# Substitutions in a minibinder against a clostridial ASCH domain protein

The target was an ASCH domain protein from Clostridia, possibly a single domain of a longer chain. Its binding site lay across several β-strands, bordered by a helical stretch and by loops, including the C-terminal tail.

Target sequence: MLHEMSLFSGPFEQIKSGGKTIEVRLNDSKRQKVHPGDVIRFFKLPERREILLVRVVGRCEFASFAELYATAPPAAFGGTSAEQLLAETYEIYTPEQERQYGALGLQITLLPPA

Starting design, a 68-residue minibinder: QSIYGRNYDRLEALFDYMLRALQKRAEESKDPERKKRIERQYRSAKENYENAKTFKREFEEEEARKRQ

The two are predicted to dock like this:
């Protein structure tokens, strides 16, 4: 199944380079539909012109982002420390949303273009 | 080996790291319900690890077909 999502330019380039292998989201209703074997088309914000295709290799659910960030080196998430990653995460999501939905890690790998 | 094949190798290493981290956390947990939740996370990560091997094999088979 194909899913479409947007990324800020930093995370987008980190996935493109192969450095970031885990995408982090709320486990909201849209993300709950994403399963291993699915494909994600990422659009680079703000223009949404450049795209990447990735295969979802795995998914892991956690009660909190802190628990998720403890499972792999910060570089896998595209960050330099768990503290930096948490701070950036809470600029996007609220603690209330975290409690309601939980944190999702999607392990991804680049697909060749077309 | 292409960059796409090397990316699968990186993912397999990360799954191994994650399995070890979850195993340690489960062993350290005193709360039975938290331990059960972590064990579910461990099983999920183990399935992800096996999926990565399957997807890599399928990728390599497709690349070999393209060369024929």
């Amino acid at each position: 199944m194909l899913h479409e999502m947007s990324l800020f330019s930093g995370p987008f380039e980190q996935i493109k380079s192969g450095g970031k292998t885990i995408e982090v989201r709320l486990n909201d209703s849209k993300r709950q539909k994403v399963h291993p074997g699915d494909v994600i088309r990422f659009f680079k914000l703000p223009e949404r012109r450049e795209i990447l295709l990735v295969r979802v290799v795995g998914r892991c659910e956690f009660a909190s982002f802190a628990e998720l960030y403890a499972t792999a080196p910060p570089a896998a998430f595209g960050g330099t420390s768990a503290e930096q990653l948490l701070a950036e995460t809470y600029e996007i999501y609220t603690p209330e949303q975290e409690r309601q939905y939980g944190a999702l890690g999607l392990q991804i790998t680049l697909l060749p273009p077309a | 080996q292409s960059i796409y094949g090397r990316n699968y190798d990186r993912l397999e290493a990360l799954f191994d790291y994650m399995l070890r981290a979850l195993q340690k956390r489960a062993e350290e947990s005193k709360d039975p319900e938290r331990k059960k939740r972590i064990e579910r996370q461990y099983r999920s990560a183990k399935e992800n690890y096996e999926n990565a091997k399957t997807f890599k094999r399928e990728f390599e088979e497709e690349e070999a077909r393209k060369r024929q």

Binding was never measured, and every structure and effect described here was computed by structure prediction.

The binder met the target with two helices. Along helix 1, Y4 lay against the target's tail, Y8, L11 and F15 covered the strands around target V57 and T109, and Y17 and M18 reached target T71. Helix 2 hydrogen-bonded to the backbone of target R59 and E61, then continued to binder F55 and F59, which supplied aromatic packing. Each step made one substitution in the incumbent, the best design so far, and was judged against it.

## The target's tail and the central strands

Step 1. Mutant Y4V; predicted target binding diminished. Binder Y4, near the start of helix 1, had rested against target L110, L111 and P112. Valine kept L110 and P112 but did not reach L111, and binder F59 also came away from P112. New contacts from binder I3 to target L110 and from binder N7 to target T109 did not compensate. A short, branched side chain probably covered this nonpolar patch less fully than a broad ring.

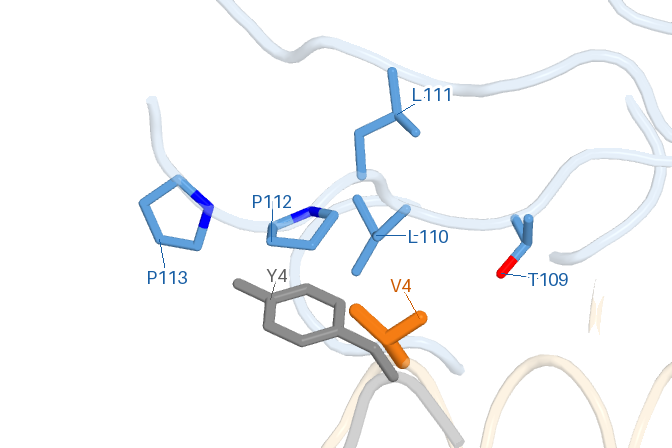
Y4V beside target L110, L111 and P112, with the old side chain in gray, the new one in orange and target residues in blue. Dashes in these pictures mark polar contacts in a single prediction; the text goes by what most predictions agree on, which may be fewer bonds.

Step 2. According to the structural model, A52M left binding to the target essentially unaffected. Binder A52, on helix 2, had only grazed target V57. Methionine packed properly against it, while binder F59 lost target P112. The gain and loss may have cancelled, or V57, already covered by binder L11, F15 and F55, may have had little surface left to bury. The substitution was not kept.

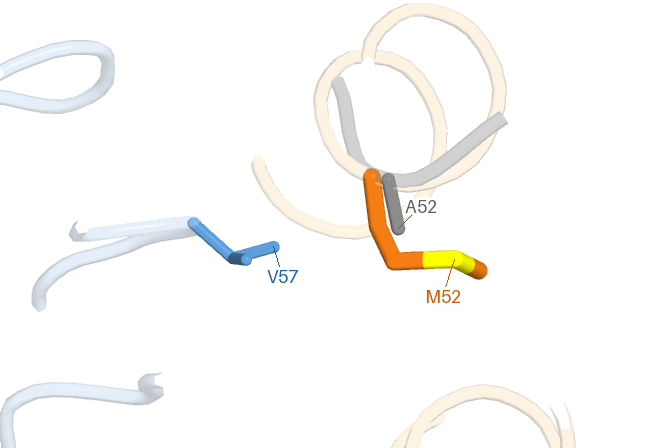
A52M next to target V57.

Step 3. With L11Y engineered into the binder, the target was predicted to find it a far looser partner. Binder L11, on helix 1, had sat among target T21, V57 and T109. Tyrosine kept T21 and V57, reached target Q107 and I108, and hydrogen-bonded to the backbone of T21 and I108. However, it gave up T109, and neighbouring binder F15 lost V57. The new hydrogen bonds apparently could not repay the disturbance that a large ring caused in this packing.

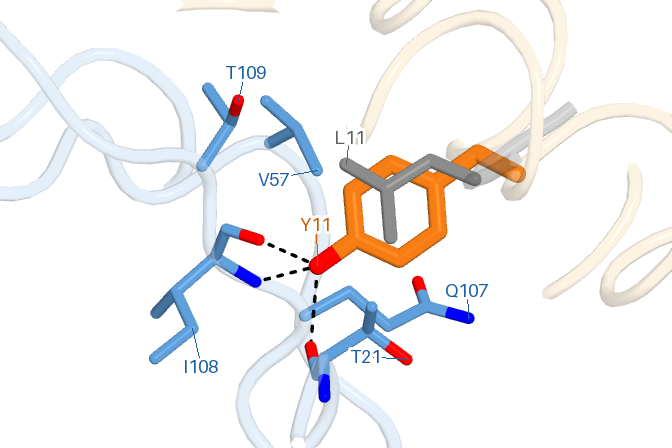
L11Y among target T21, V57, Q107, I108 and T109.

Step 4. Mutant L11F; computed target binding sharply diminished. Phenylalanine held target V57 and T109 but lost T21, and binder F15 again parted from V57. Added contacts from binder R25 to target E67 and from binder N48 to target Q107 did not rescue it. Since both aromatics fared poorly, the ring was a likelier cause than the tyrosine hydroxyl. Leucine seemed to leave room for F15 to share V57, and the starting design remained the incumbent.

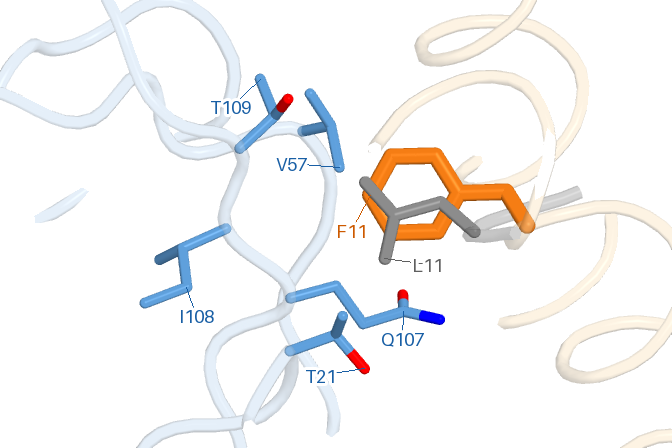
L11F with target T21, V57, Q107, I108 and T109.

## Across the strands to the helical rim

Step 5. According to the structural model, A21V increased binding to the target. Binder A21, late in helix 1, had made only glancing contact with target A70 and T71, and valine did much the same. The differences appeared elsewhere: binder N48 gained a hydrogen bond to target Q107, binder N51 gained one to the backbone of target V57, and binder L14 left target A76. The extra bulk may have adjusted how the helices sat, but the local contacts did not explain the gain. The A21V design became the incumbent.

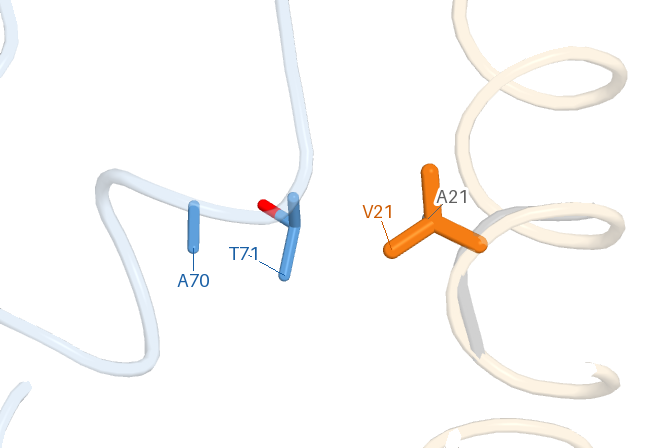
A21V opposite target A70 and T71.

Step 6. Once Y8L was built in, the target was expected to find the binder a much looser partner. Both side chains packed against target T109 from helix 1, but the neighbours changed. Binder Y4 and N7 picked up contacts with T109, whereas binder L11, L14 and F15 lost target T109, I22 and V57, respectively. This suggested that the ring at position 8 helped to seat the helix so that its following turns could reach the strands.

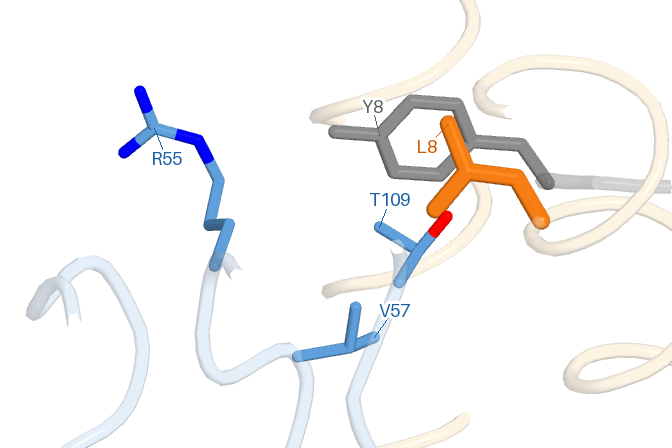
Y8L near target R55, V57 and T109.

Step 7. Mutant L14A; predicted target binding enhanced. In the incumbent, binder L14 had packed against target I22 from the middle of helix 1. Alanine merely brushed target T21, T71 and A76, and binder F55 lost target P36. The start of the helix, however, engaged new surface: binder I3 met target S17, and binder N7 packed against target G18 and hydrogen-bonded to its backbone. Removing the leucine plausibly let the helix settle closer on that side. The incumbent now carried L14A/A21V.

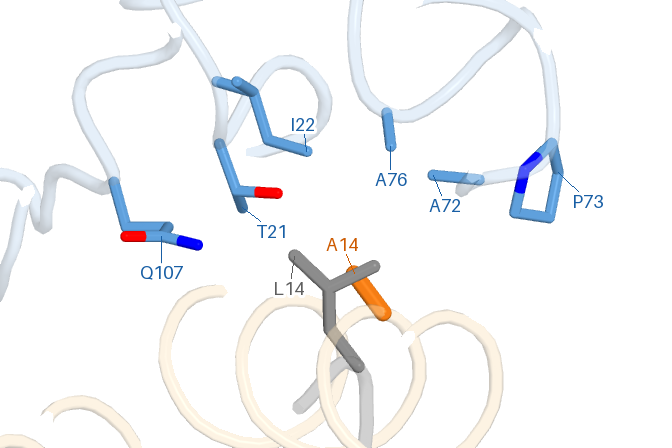
L14A surrounded by target T21, I22, A72, P73 and A76.

Step 8. According to the structural model, V21L decreased binding to the target. Binder V21 was by now packed against target T71, and leucine kept that contact. Around it, binder M18 lost its backbone-to-backbone hydrogen bond with T71, binder L22 left target F62, and binder R25 lost its hydrogen bond to the backbone of target E67. The longer side chain probably propped this end of helix 1 away from the rim. Valine, intermediate in size between alanine and leucine, stayed.

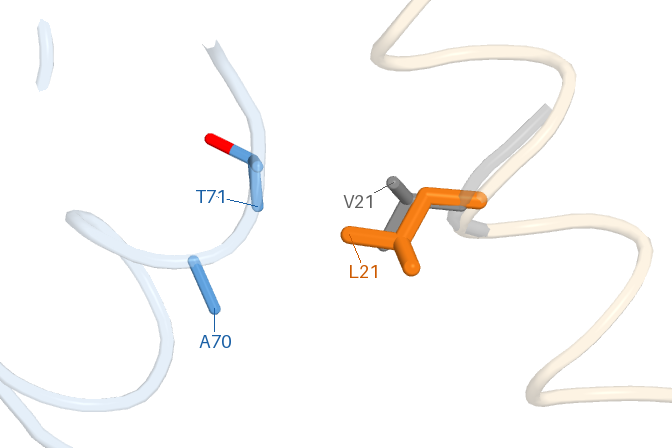
V21L facing target A70 and T71.

Step 9. With F15Y introduced, the binder was modelled as a looser partner for the target. The ring on helix 1 still lay against target V57 and Q107, and tyrosine added a hydrogen bond to Q107. Meanwhile binder N48 lost its own bond to Q107, and binder N51 lost both its hydrogen bond and its packing with V57. New bonds from binder Y8 to target T109 and binder R10 to target G18 were not enough. The hydroxyl appeared to compete with N48, loosening helix 2.

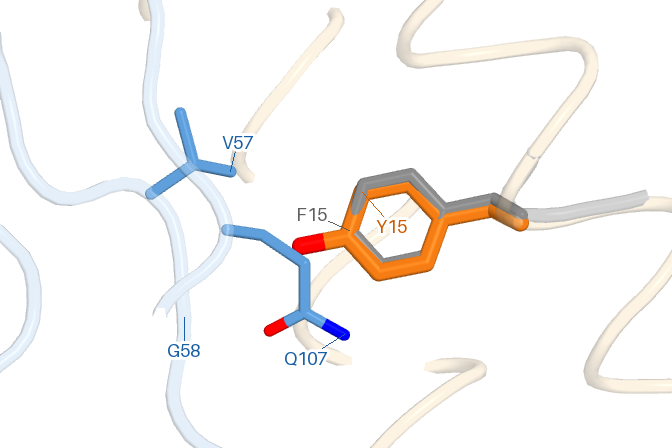
F15Y beside target V57, G58 and Q107.

Step 10. Mutant N48L; modelled target binding diminished. Binder N48, on helix 2, had lain over target G58 while hydrogen-bonding to target Q107 and the backbone of R59. Leucine touched target P36 and G58, but its side chain could form neither bond. Binder N51 also let go of target V57, and binder Q41 of target F62, although binder L11 gained Q107. Exposed backbone groups on a strand need polar partners when covered, which likely explained the preference for the amide.

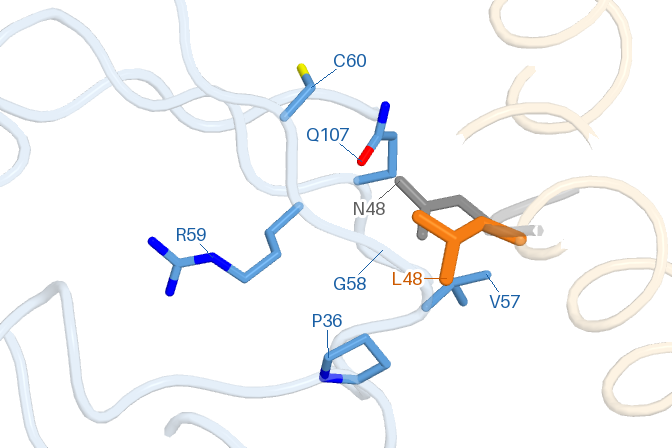
N48L with target P36, V57, G58, R59 and Q107.

## The glycine loop

Step 11. According to the structural model, R10W made no appreciable difference to binding. Binder R10, on helix 1, had rested against target G19. Tryptophan spread over both G18 and G19, with no changes elsewhere. Glycines expose flat backbone on which a ring can lie, but they offer no nonpolar side chains to enclose it, so the wider coverage was probably worth little. The incumbent kept arginine.

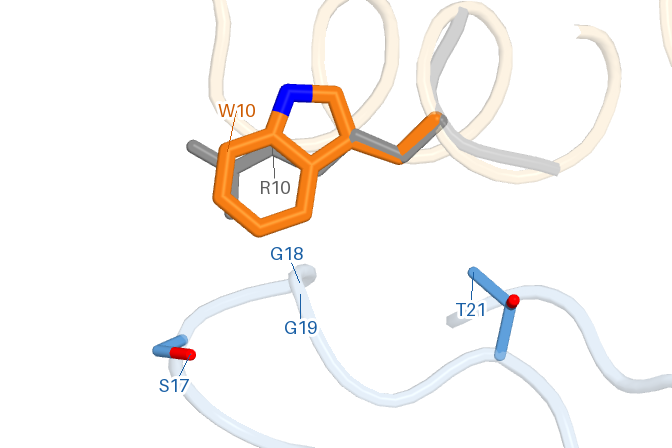
R10W alongside target S17, G18, G19 and T21.

Step 12. With N7S engineered in, the target was predicted to find the binder a far looser partner. From early in helix 1, binder N7 had bridged two parts of the site, hydrogen-bonding to the backbones of target G18 and L110. Serine kept the L110 bond but lost all contact with G18. Packing of binder N51 against target V57 and binder F59 against target P112 also disappeared. Serine seemed too short to span the gap, so polarity alone did not suffice.

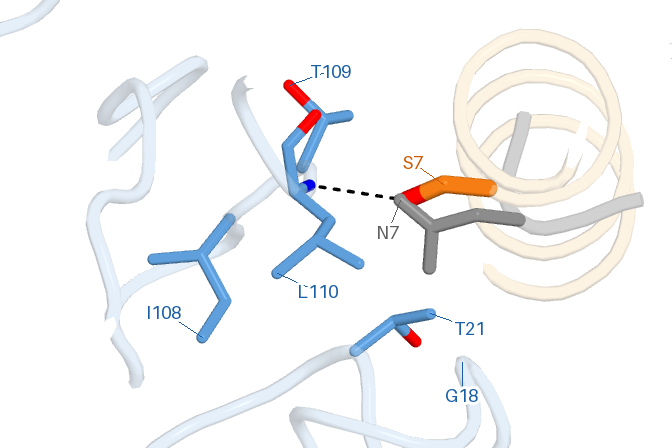
N7S with target G18, T21, T109 and L110.

Step 13. Mutant R10M; predicted target binding preserved. Methionine only skimmed target G18, G19 and T21, giving up the arginine's firmer contact with G19, while binder R6 gained a hydrogen bond to the backbone of target S17. Charged, aromatic and flexible nonpolar residues had now performed alike at position 10, suggesting that it contributed little. The incumbent was unchanged.

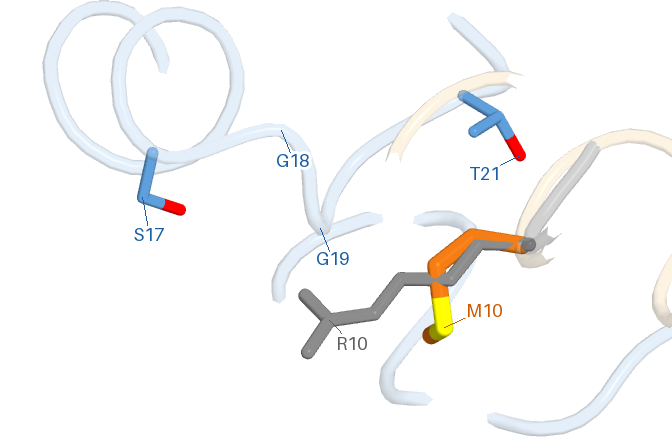
R10M near target S17, G18, G19 and T21.

## Along helix 1, between rim and tail

Step 14. According to the structural model, M18L decreased binding to the target. Binder M18 had packed against target C60 on a strand and T71 on the rim, with a main-chain hydrogen bond to the latter. Leucine retained only the T71 packing. Binder L22 and Q41 both lost target F62, and binder N48 lost its bond to target R59. Binder Q41 gained C60 and binder L11 gained target Q107, without making up the difference. Methionine's long, unbranched chain probably entered a recess that leucine could not.

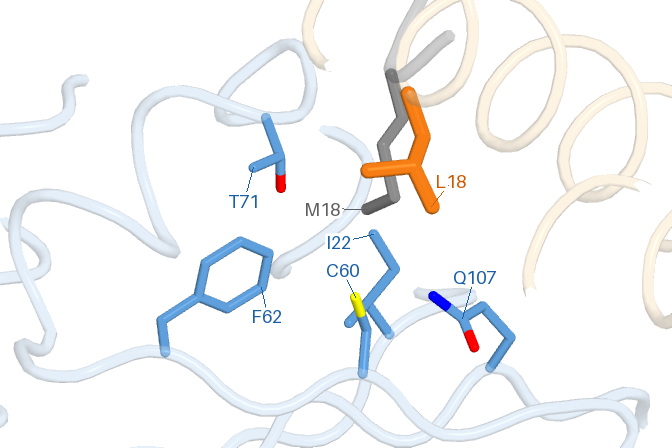
M18L among target I22, C60, F62, T71 and Q107.

Step 15. With Y8F in place, the target was expected to find the binder an essentially unchanged partner. Phenylalanine lay against target T109 as tyrosine had, and no other contact changed. Set beside the large loss with Y8L, this indicated that the ring mattered and the hydroxyl was dispensable. The incumbent retained tyrosine.

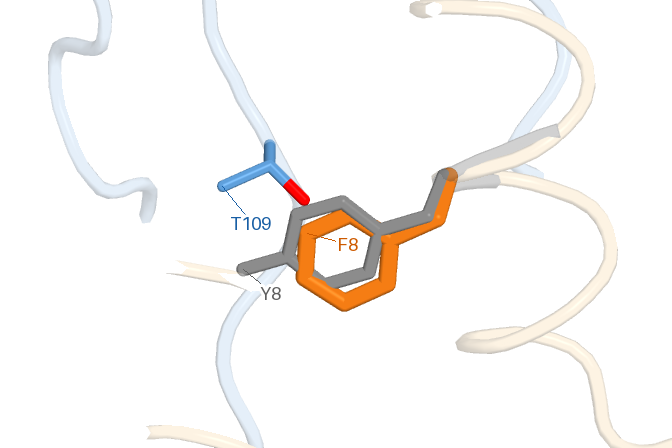
Y8F against target T109.

Step 16. Mutant R20P; computed target binding roughly preserved. Neither residue at this helix 1 position made lasting contact with the target. Even so, binder M18 lost its packing with target C60 and its backbone bond with target T71, and binder V21 also left T71. Proline lacks a backbone NH and tends to distort helices, which could account for those losses. The contacts did not explain why the outcome held steady, and the substitution was not adopted.

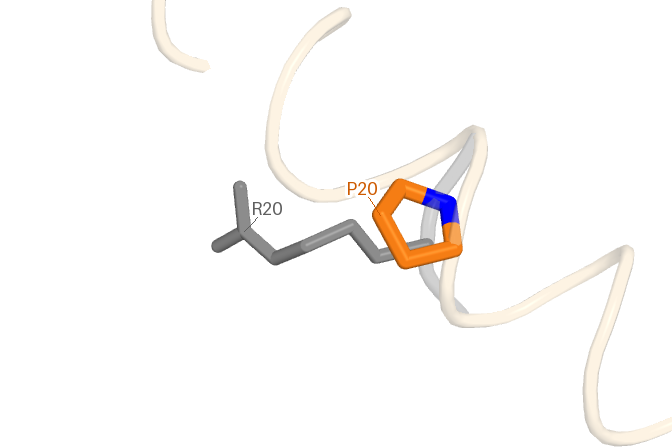
R20P on the binder, with no target residue close enough to be drawn.

Step 17. According to the structural model, Y4L reduced binding to the target. Like valine earlier, leucine touched target L110 and P112 but missed L111, and binder F59 again lost P112. Binder I3 also left target S17, while binder N7 added packing against L110. The shared pattern suggested that the tail preferred a broad aromatic face, consistent with the tendency of such rings to stack against proline.

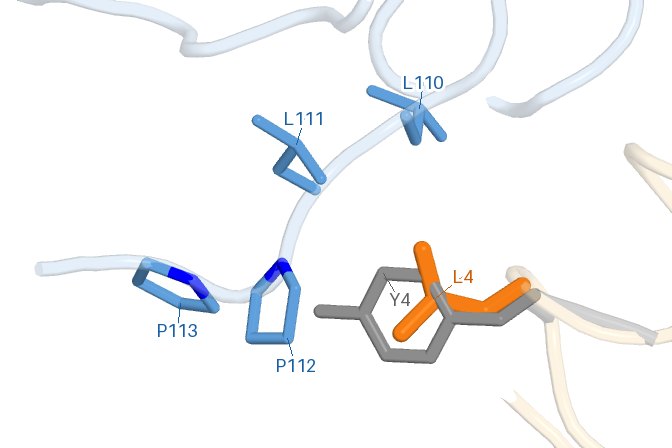
Y4L beside target L110, L111, P112 and P113.

## The interface as a whole

The best design was L14A/A21V. It was predicted to bind far better than the starting design, and its interface was modelled with confidence.

Final sequence: QSIYGRNYDRLEAAFDYMLRVLQKRAEESKDPERKKRIERQYRSAKENYENAKTFKREFEEEEARKRQ

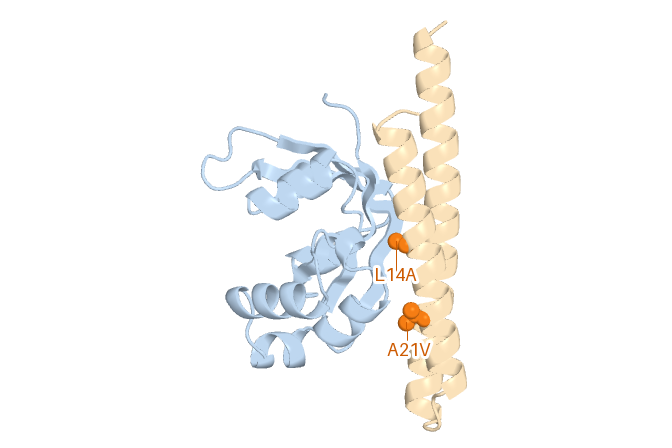
The final complex, with the target in pale blue, the binder in pale orange and the L14A/A21V side chains as orange spheres.

On the central strands, the predictions favored closely fitted nonpolar side chains: leucine at binder position 11 and phenylalanine at 15 sharing target V57, and methionine at 18 reaching target C60. Toward the tail they favored aromatics, with tyrosine at binder position 4 and either tyrosine or phenylalanine at 8. Both gains came from adjusting size, down to alanine at 14 and up to valine at 21.

Where the target exposed backbone, the predictions favored asparagine, at binder position 7 to link target G18 and L110, and at 48 to link target R59 and Q107. Binder Y17, R37, Q41 and F55 contacted the target in both the starting and final designs but were never varied. The substitutions tried at binder positions 10, 20 and 52 offered no predicted benefit.

The changes to avoid, by these predictions, were above all an aromatic at binder position 11, leucine at 8 and serine at 7. Valine or leucine at 4, tyrosine at 15, and leucine at 18, 21 or 48 were also disfavored. An extra hydrogen bond or a larger side chain was no guarantee of improvement, and the predictions generally favored residues that let their neighbours stay seated on the target.